Client: My target is the outer-membrane lipoprotein LolB from Alphaproteobacteria: MPARSSSPTAHQIDWLRRGLGQPGGKLPLFDEKGQEIDRRTVRSCLKAGWAEPWFANPLKPDWLVCKLTDQGRAVIAD

The starting design is a 92-residue minibinder: SFPSEAEINRRLAAALEEALKQIDKVPPKHRKKLERQLKKYAKLAKKGKLTLRSMLKALPDVMPFIISYGMNRVVAQLNELLKLVQAKAAAQ

Folding the sequences together gives this model.
Amino acid sequence: MPARSSSPTAHQIDWLRRGLGQPGGKLPLFDEKGQEIDRRTVRSCLKAGWAEPWFANPLKPDWLVCKLTDQGRAVIAD
Amino acid sequence: SFPSEAEINRRLAAALEEALKQIDKVPPKHRKKLERQLKKYAKLAKKGKLTLRSMLKALPDVMPFIISYGMNRVVAQLNELLKLVQAKAAAQ
């Protein structure tokens, strides 16, 4: 049962939808209060292939600006 | 062909200065630090002092906040600039 790859939670959907209409599908790292987006949400979307690192920066390997993938766009269209 | 590093510096300075005009969109807890970083990098870029490598080191300090807080024109400008920086660095 591939629950994580085929069945996004509401928190995952909410985060991914914030990339719609953003240049390059960029996803926010901070909420409106200035707090970081939940790392579990980010990590699980990356693992599922719904988001990916926007830029692989070898000078900043912990850089985590993410963008929507085609899979992510499809999963939130359902 | 790719624009020069001097041209990329000028465009980067303009984008960072535009972000400074919108600094009030950033929550108070990050505002002072981000403003200081934007001013520092914009000043260096205006002087043409950022290399492609130093741009790649600097942009992670500011891009996450610019993306998060709805500075959409600046995001578009920086996205195009980062594509140019990546392509130019790869061609070297």
């Amino acid at each position: 049962m591939p629950a994580r790859s085929s069945s996004p939670t509401a928190h995952q959907i909410d985060w991914l939808r914030r990339g719609l209409g953003q240049p390059g599908g960029k996803l926010p790292l901070f909420d409106e209060k200035g707090q970081e987006i939940d790392r579990r949400t980010v990590r699980s979307c990356l693992k599922a292939g719904w988001a990916e690192p926007w830029f692989a920066n070898p000078l900043k390997p912990d850089w985590l600006v993410c963008k929507l993938t085609d899979q992510g766009r499809a999963v939130i269209a359902d | 062909s790719f624009p020069s590093e001097a041209e990329i510096n000028r465009r980067l300075a303009a984008a960072l200065e535009e972000a400074l005009k919108q600094i009030d969109k950033v929550p108070p807890k990050h505002r002072k630090k981000l403003e200081r970083q934007l001013k520092k990098y914009a000043k260096l870029a205006k002087k043409g002092k950022l290399t492609l490598r130093s741009m790649l080191k600097a942009l992670p300090d500011v891009m996450p906040f610019i993306i998060s807080y709805g500075m959409n024109r600046v995001v578009a400008q920086l996205n195009e600039l980062l594509k140019l920086v990546q392509a130019k660095a790869a061609a070297q």

How does it sit?

Consultant: Mainly through its third and fourth helices. Helix 3 lies against target loop residues including Phe30, Leu59 and Trp63, while helix 4 meets the target's Pro23, Trp54 and Phe55. A binder loop reaches target Lys33 and Gly34. All structures and outcomes here are computed, and would need experiments to confirm them.

Client: What does F65A+A76G do?

Consultant: Binder Phe65, in helix 3, rests on target Phe30, and binder Ala76, in helix 4, on target Pro23. The candidate scores below the start and has no reliable pose. Lost aromatic packing or a helix loosened by glycine could each be responsible.

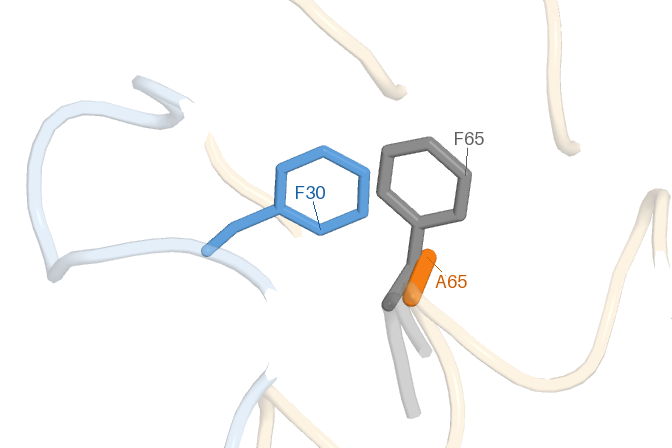
F65A beside target Phe30, with the old side chain gray, the new one orange and target residues blue. Only one of the repeated predictions is pictured each time, with dashes for its possible hydrogen bonds; the text counts only contacts that most of the models share.

Client: And A76I alone?

Consultant: This replaces the same alanine against target Pro23. Predicted affinity is higher, making this the best design so far. Isoleucine also touches that proline, and its larger side chain may cover the ring better in this setting.

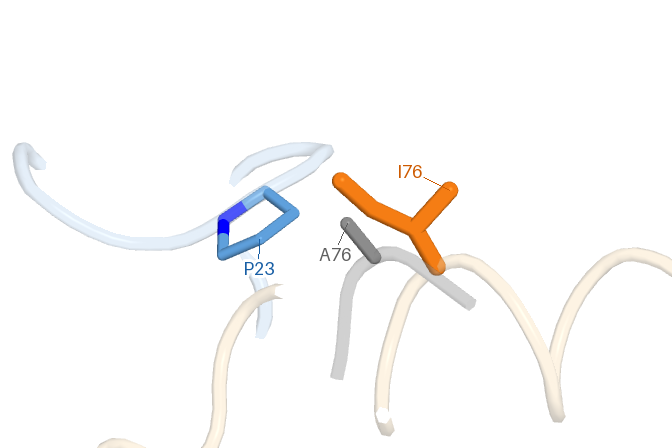
A76I next to target Pro23.

Client: What about S68T+N79Y?

Consultant: Binder Ser68, in helix 3, touches target Pro28 and Phe30 and hydrogen-bonds to the backbone of target Leu29 and Phe30. Binder Asn79, in helix 4, meets target Trp54. The modelled interaction gets much weaker, and no dependable pose emerges. Threonine's extra methyl may crowd the serine's site, or tyrosine may be too bulky; the pair leaves that open.

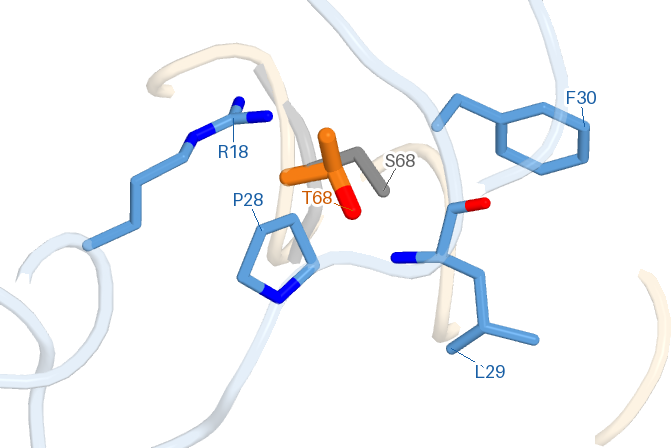
S68T overlaid on the earlier pose, with target Arg18, Pro28, Leu29 and Phe30.

Client: How does R53H+Y69L fare?

Consultant: Both lie in binder helix 3. Arg53 contacts target Leu59, while Tyr69 lies against target Phe30 and Asp31 and hydrogen-bonds to the latter's backbone. This candidate scores far below the best design so far and cannot be placed with confidence. Leucine lacks tyrosine's ring and hydroxyl, a plausible cost, though histidine may contribute.

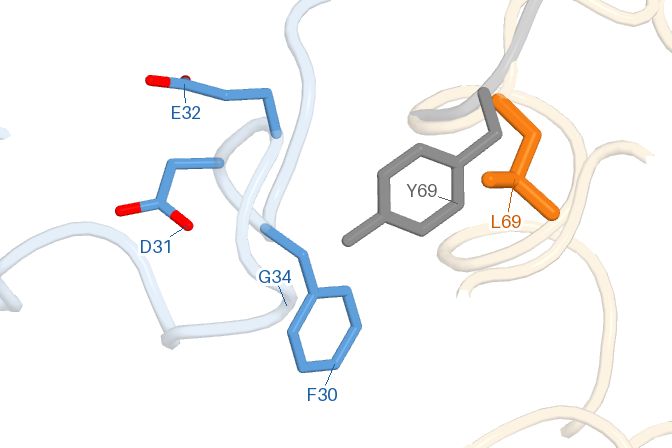
Y69L overlaid on the earlier pose, with target Phe30, Asp31, Glu32 and Gly34.

Client: What happens with P60G?

Consultant: Binder Pro60, in helix 3, sits against target Lys60 and Trp63. The modelled interaction gets stronger, so P60G joins A76I. Glycine only grazes target Phe55, Asn57 and Trp63, but its neighbours engage: binder Leu59 meets target Phe55, binder Asp61 hydrogen-bonds to target Asn57, and binder Pro64 reaches target Val65. Removing the rigid ring probably lets the helix settle differently.

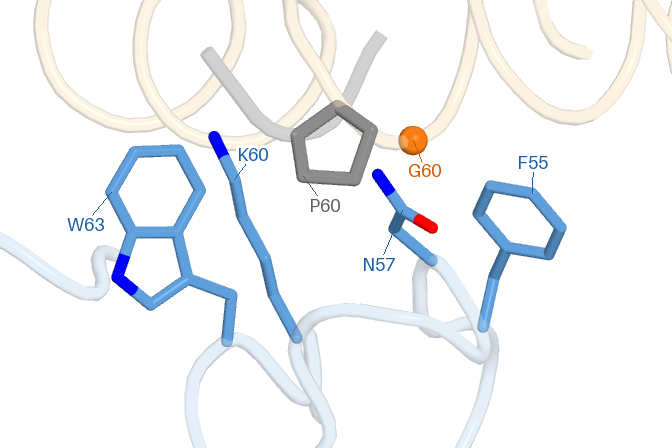
P60G among target Phe55, Asn57, Lys60 and Trp63.

Client: And I67V+I76D?

Consultant: Binder Ile67, in helix 3, touches target Lys26 and Val65, and binder Ile76 touches target Pro23. Predicted affinity is lower, so neither mutation is kept here. Both new residues retain those partners, but binder Asn72 loses target Pro23. Reduced nonpolar surface might matter, although the contacts do not single out either mutation.

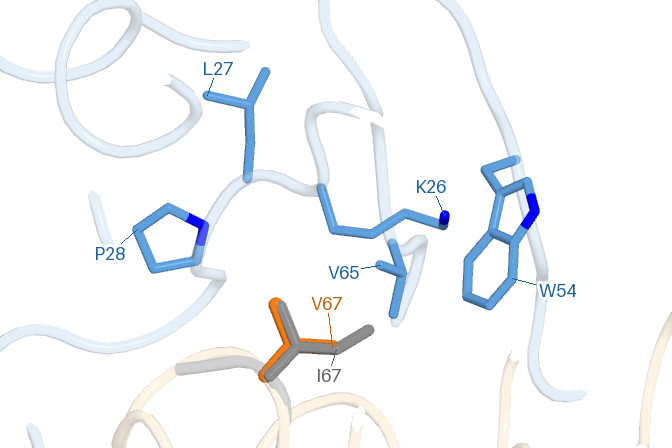
I67V with target Lys26, Leu27, Pro28, Trp54 and Val65.

Client: What does V75A+L82N give?

Consultant: In binder helix 4, Val75 rests on target Pro23, and Leu82 on target Trp54 and Phe55. The candidate scores above the best design so far, and both mutations carry forward. Alanine has no steady contact, while asparagine keeps target Phe55 and hydrogen-bonds to target Asn57 and the backbone of Ala56. A polar side chain may suit this loop, but contacts also shift elsewhere, and neither mutation is isolated.

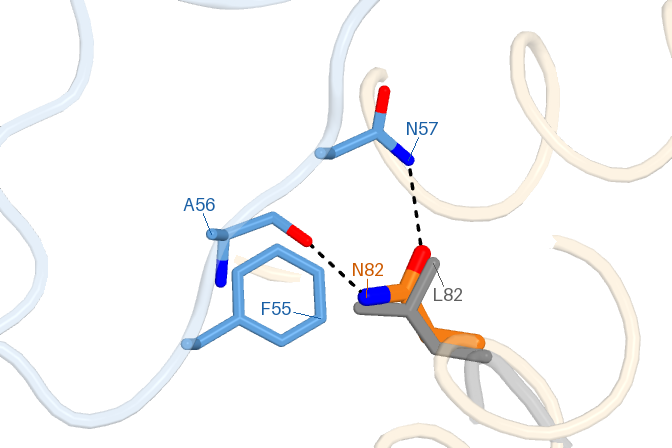
L82N with target Phe55, Ala56 and Asn57, the old binder overlaid on the new pose.

Client: How about P64E+F65N?

Consultant: These helix 3 neighbours lie on target Trp63 and Phe30, respectively. Predicted affinity is far lower. Glutamate still meets the tryptophan, but asparagine finds no lasting partner, and the binder's loop loses contacts with target Glu32, Lys33 and Gly34. Polar side chains seem a poor match for this aromatic patch.

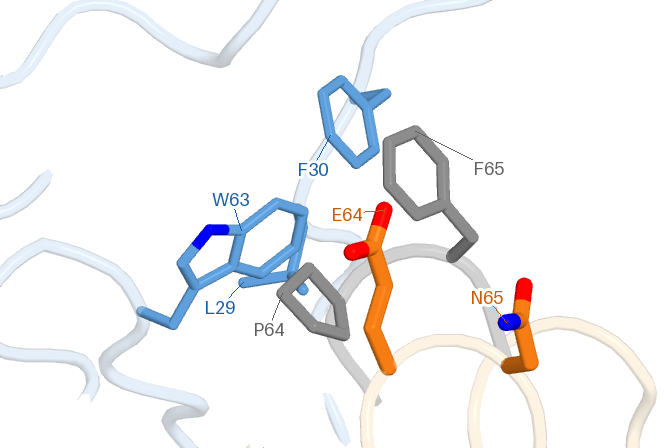
P64E+F65N near target Leu29, Phe30 and Trp63.

Client: And F65I by itself?

Consultant: Only the binder ring facing target Phe30 is replaced. The modelled interaction gets weaker, so phenylalanine stays. Isoleucine still touches the same target residue, which suggests that a flat aromatic face fits there better than a branched hydrocarbon.

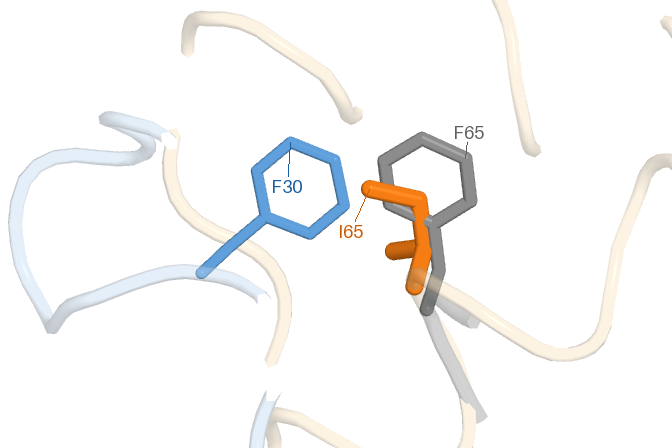
F65I beside target Phe30.

Client: What comes of I67W?

Consultant: In the best design so far, binder Ile67 now contacts target Trp54. The candidate scores far below that design. Tryptophan spreads across target Lys26, Trp54, Phe55 and Val65, with hydrogen bonds involving target Lys26 and Leu27, while binder contacts with target Glu32 and Pro58 disappear. Its bulk may displace the rest of the interface; extra local contacts need not mean a better fit.

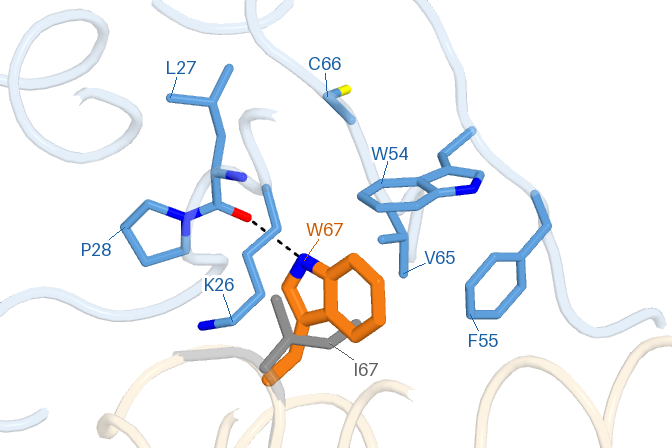
I67W among target Lys26, Leu27, Pro28, Trp54, Phe55, Val65 and Cys66.

Client: What about H30F?

Consultant: His30, in the binder's loop, touches target Gly34 and hydrogen-bonds to its backbone. Predicted affinity is much lower, with no trustworthy pose. Phenylalanine's side chain cannot make that bond, so histidine's polar nitrogens probably help hold the loop against the target.

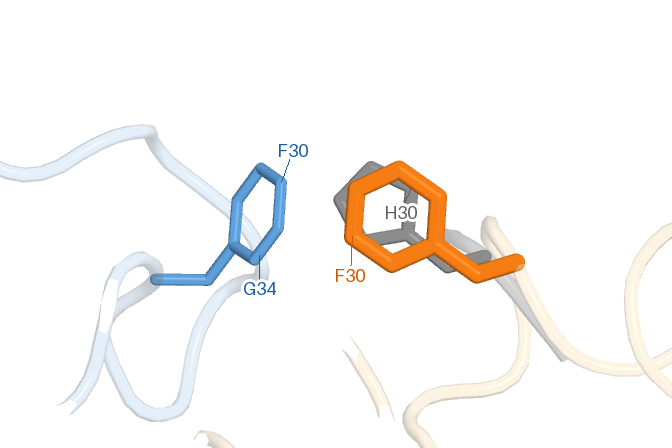
H30F near target Phe30 and Gly34.

Client: And P27A+F65M?

Consultant: Binder Pro27, in that loop, lies against target Glu32 and Lys33, and binder Phe65 against target Phe30. Here the modelled interaction gets much weaker. Alanine only brushes target Glu32, Lys33 and Gly34, while methionine keeps the phenylalanine contact. A looser loop and the missing aromatic ring could both contribute.

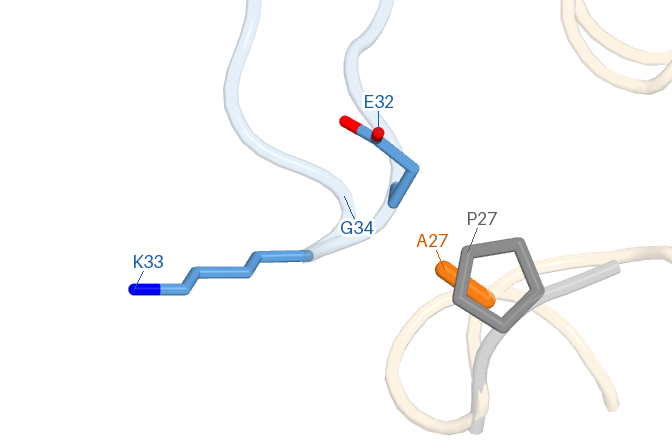
P27A beside target Glu32, Lys33 and Gly34.

Client: How does G60E compare?

Consultant: Binder Gly60 makes only glancing contact with target Asn57 and Lys60. The mutation scores far below the best design so far and leaves the pose uncertain. Despite the nearby positive charge, glutamate does worse than glycine, as proline does, suggesting little room for a side chain.

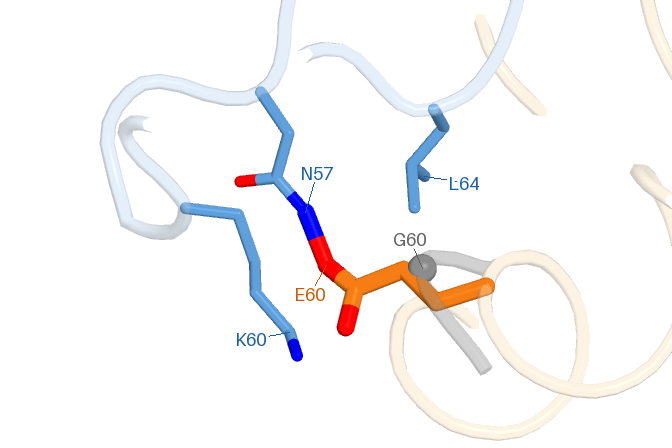
G60E with target Asn57, Lys60 and Leu64.

Client: And combined, as H30L+G60E?

Consultant: This replaces that glycine along with the binder histidine bonded to target Gly34. Predicted affinity is again far lower, and no reliable placement emerges. G60E is damaging enough alone that leucine's share is unclear, though it cannot supply histidine's hydrogen bond.

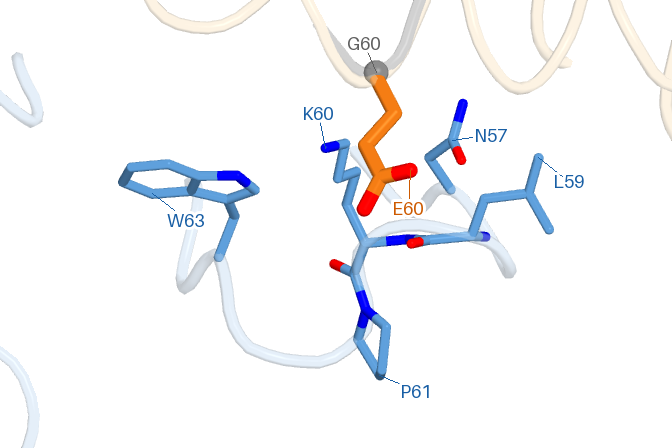
G60E overlaid on the earlier pose, with target Asn57, Leu59, Lys60, Pro61 and Trp63.

Client: What does N72E do?

Consultant: Binder Asn72, in helix 4, rests on target Pro23. Predicted affinity is essentially unchanged, and asparagine stays. Glutamate keeps the proline contact and adds a salt bridge to target Lys26. The cost of stripping water from the charges, or contacts lost elsewhere, may cancel that gain.

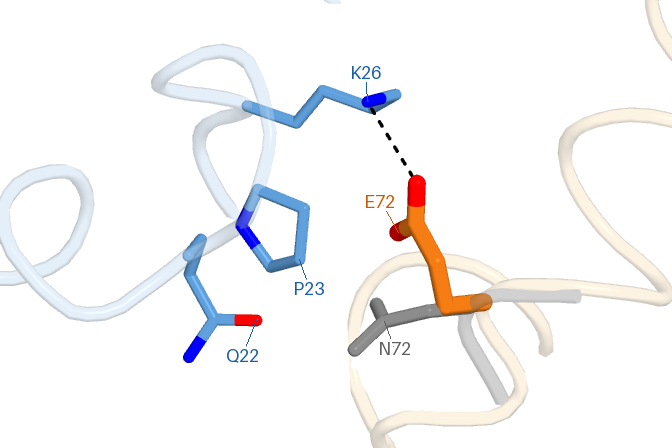
N72E near target Gln22, Pro23 and Lys26.

Client: How about L59I+I76D?

Consultant: The binder's Leu59, in helix 3, now only skims target Phe55 and Asn57, and its Ile76 has no steady partner. The modelled interaction gets stronger, and both mutations are kept. Binder Ile59 settles against target Phe55, binder Asp76 forms a salt bridge with target Lys26, and binder Asn72 hydrogen-bonds to target Gln22. Either mutation could carry the gain. Aspartate makes no such bridge in I67V+I76D, so its value may depend on its surroundings.

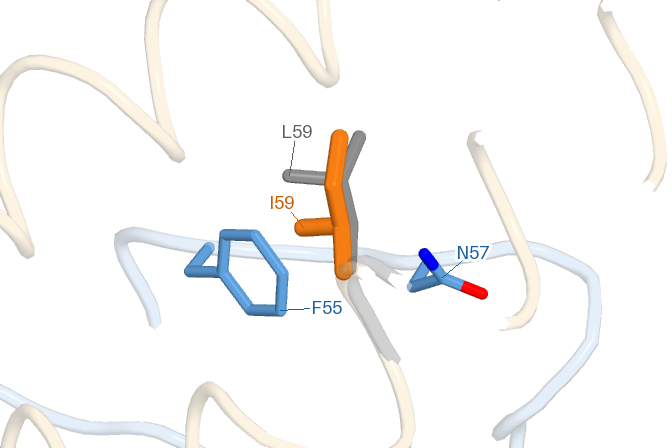
L59I beside target Phe55 and Asn57.

Client: And R53K+F65Y?

Consultant: Binder Arg53 leans on target Leu59, and binder Phe65 on target Phe30. The candidate scores about level with the best design so far and is not adopted. Lysine hardly reaches the leucine, while tyrosine preserves the ring contact, consistent with a preference for an aromatic side chain there.

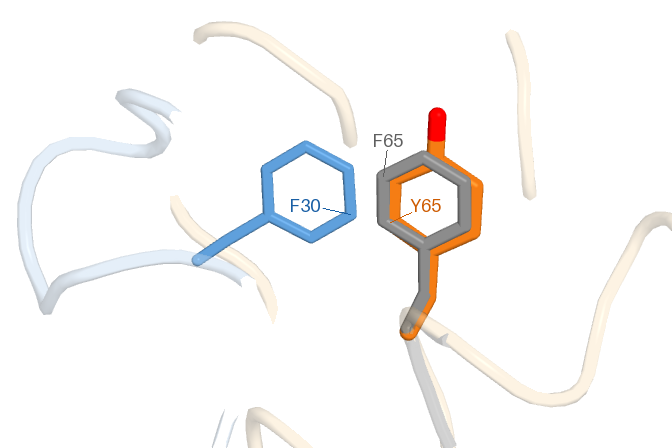
F65Y next to target Phe30.

Client: Which design is best overall?

Consultant: The one carrying L59I+P60G+V75A+A76D+L82N relative to the start: SFPSEAEINRRLAAALEEALKQIDKVPPKHRKKLERQLKKYAKLAKKGKLTLRSMLKAIGDVMPFIISYGMNRVADQLNELNKLVQAKAAAQ

It scores far above the starting design, and its interface is predicted with confidence.

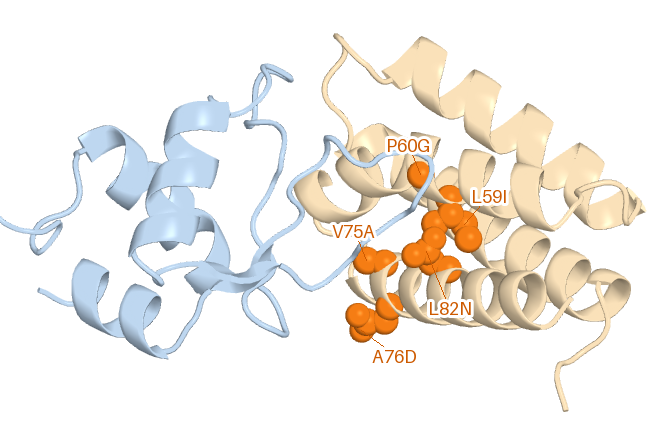
The final complex, with the target pale blue, the binder pale orange and side chains that differ from the start as orange spheres.

Client: So what does this target want from a binder?

Consultant: The predictions favor packing against its loop aromatics, together with hydrogen bonds to its backbone. Around target Phe30, that means an aromatic ring at binder position 65 and His30 bonding to target Gly34. Binder Ser68 and Tyr69 also bond to backbone there and look worth keeping, though each is mutated only in a pair.

Near target Trp54, Phe55 and Asn57, the predictions favor glycine at binder position 60 and a medium-sized hydrophobe such as isoleucine at 67. Paired mutations also support binder Ile59 for packing, a small Ala75, Asn82 for hydrogen bonds, and Asp76 where it can reach target Lys26.

They disfavor proline or glutamate at binder position 60, tryptophan at 67, phenylalanine at 30, and a polar pair at 64 and 65. An added contact or salt bridge appears useful only when the rest of the interface still fits.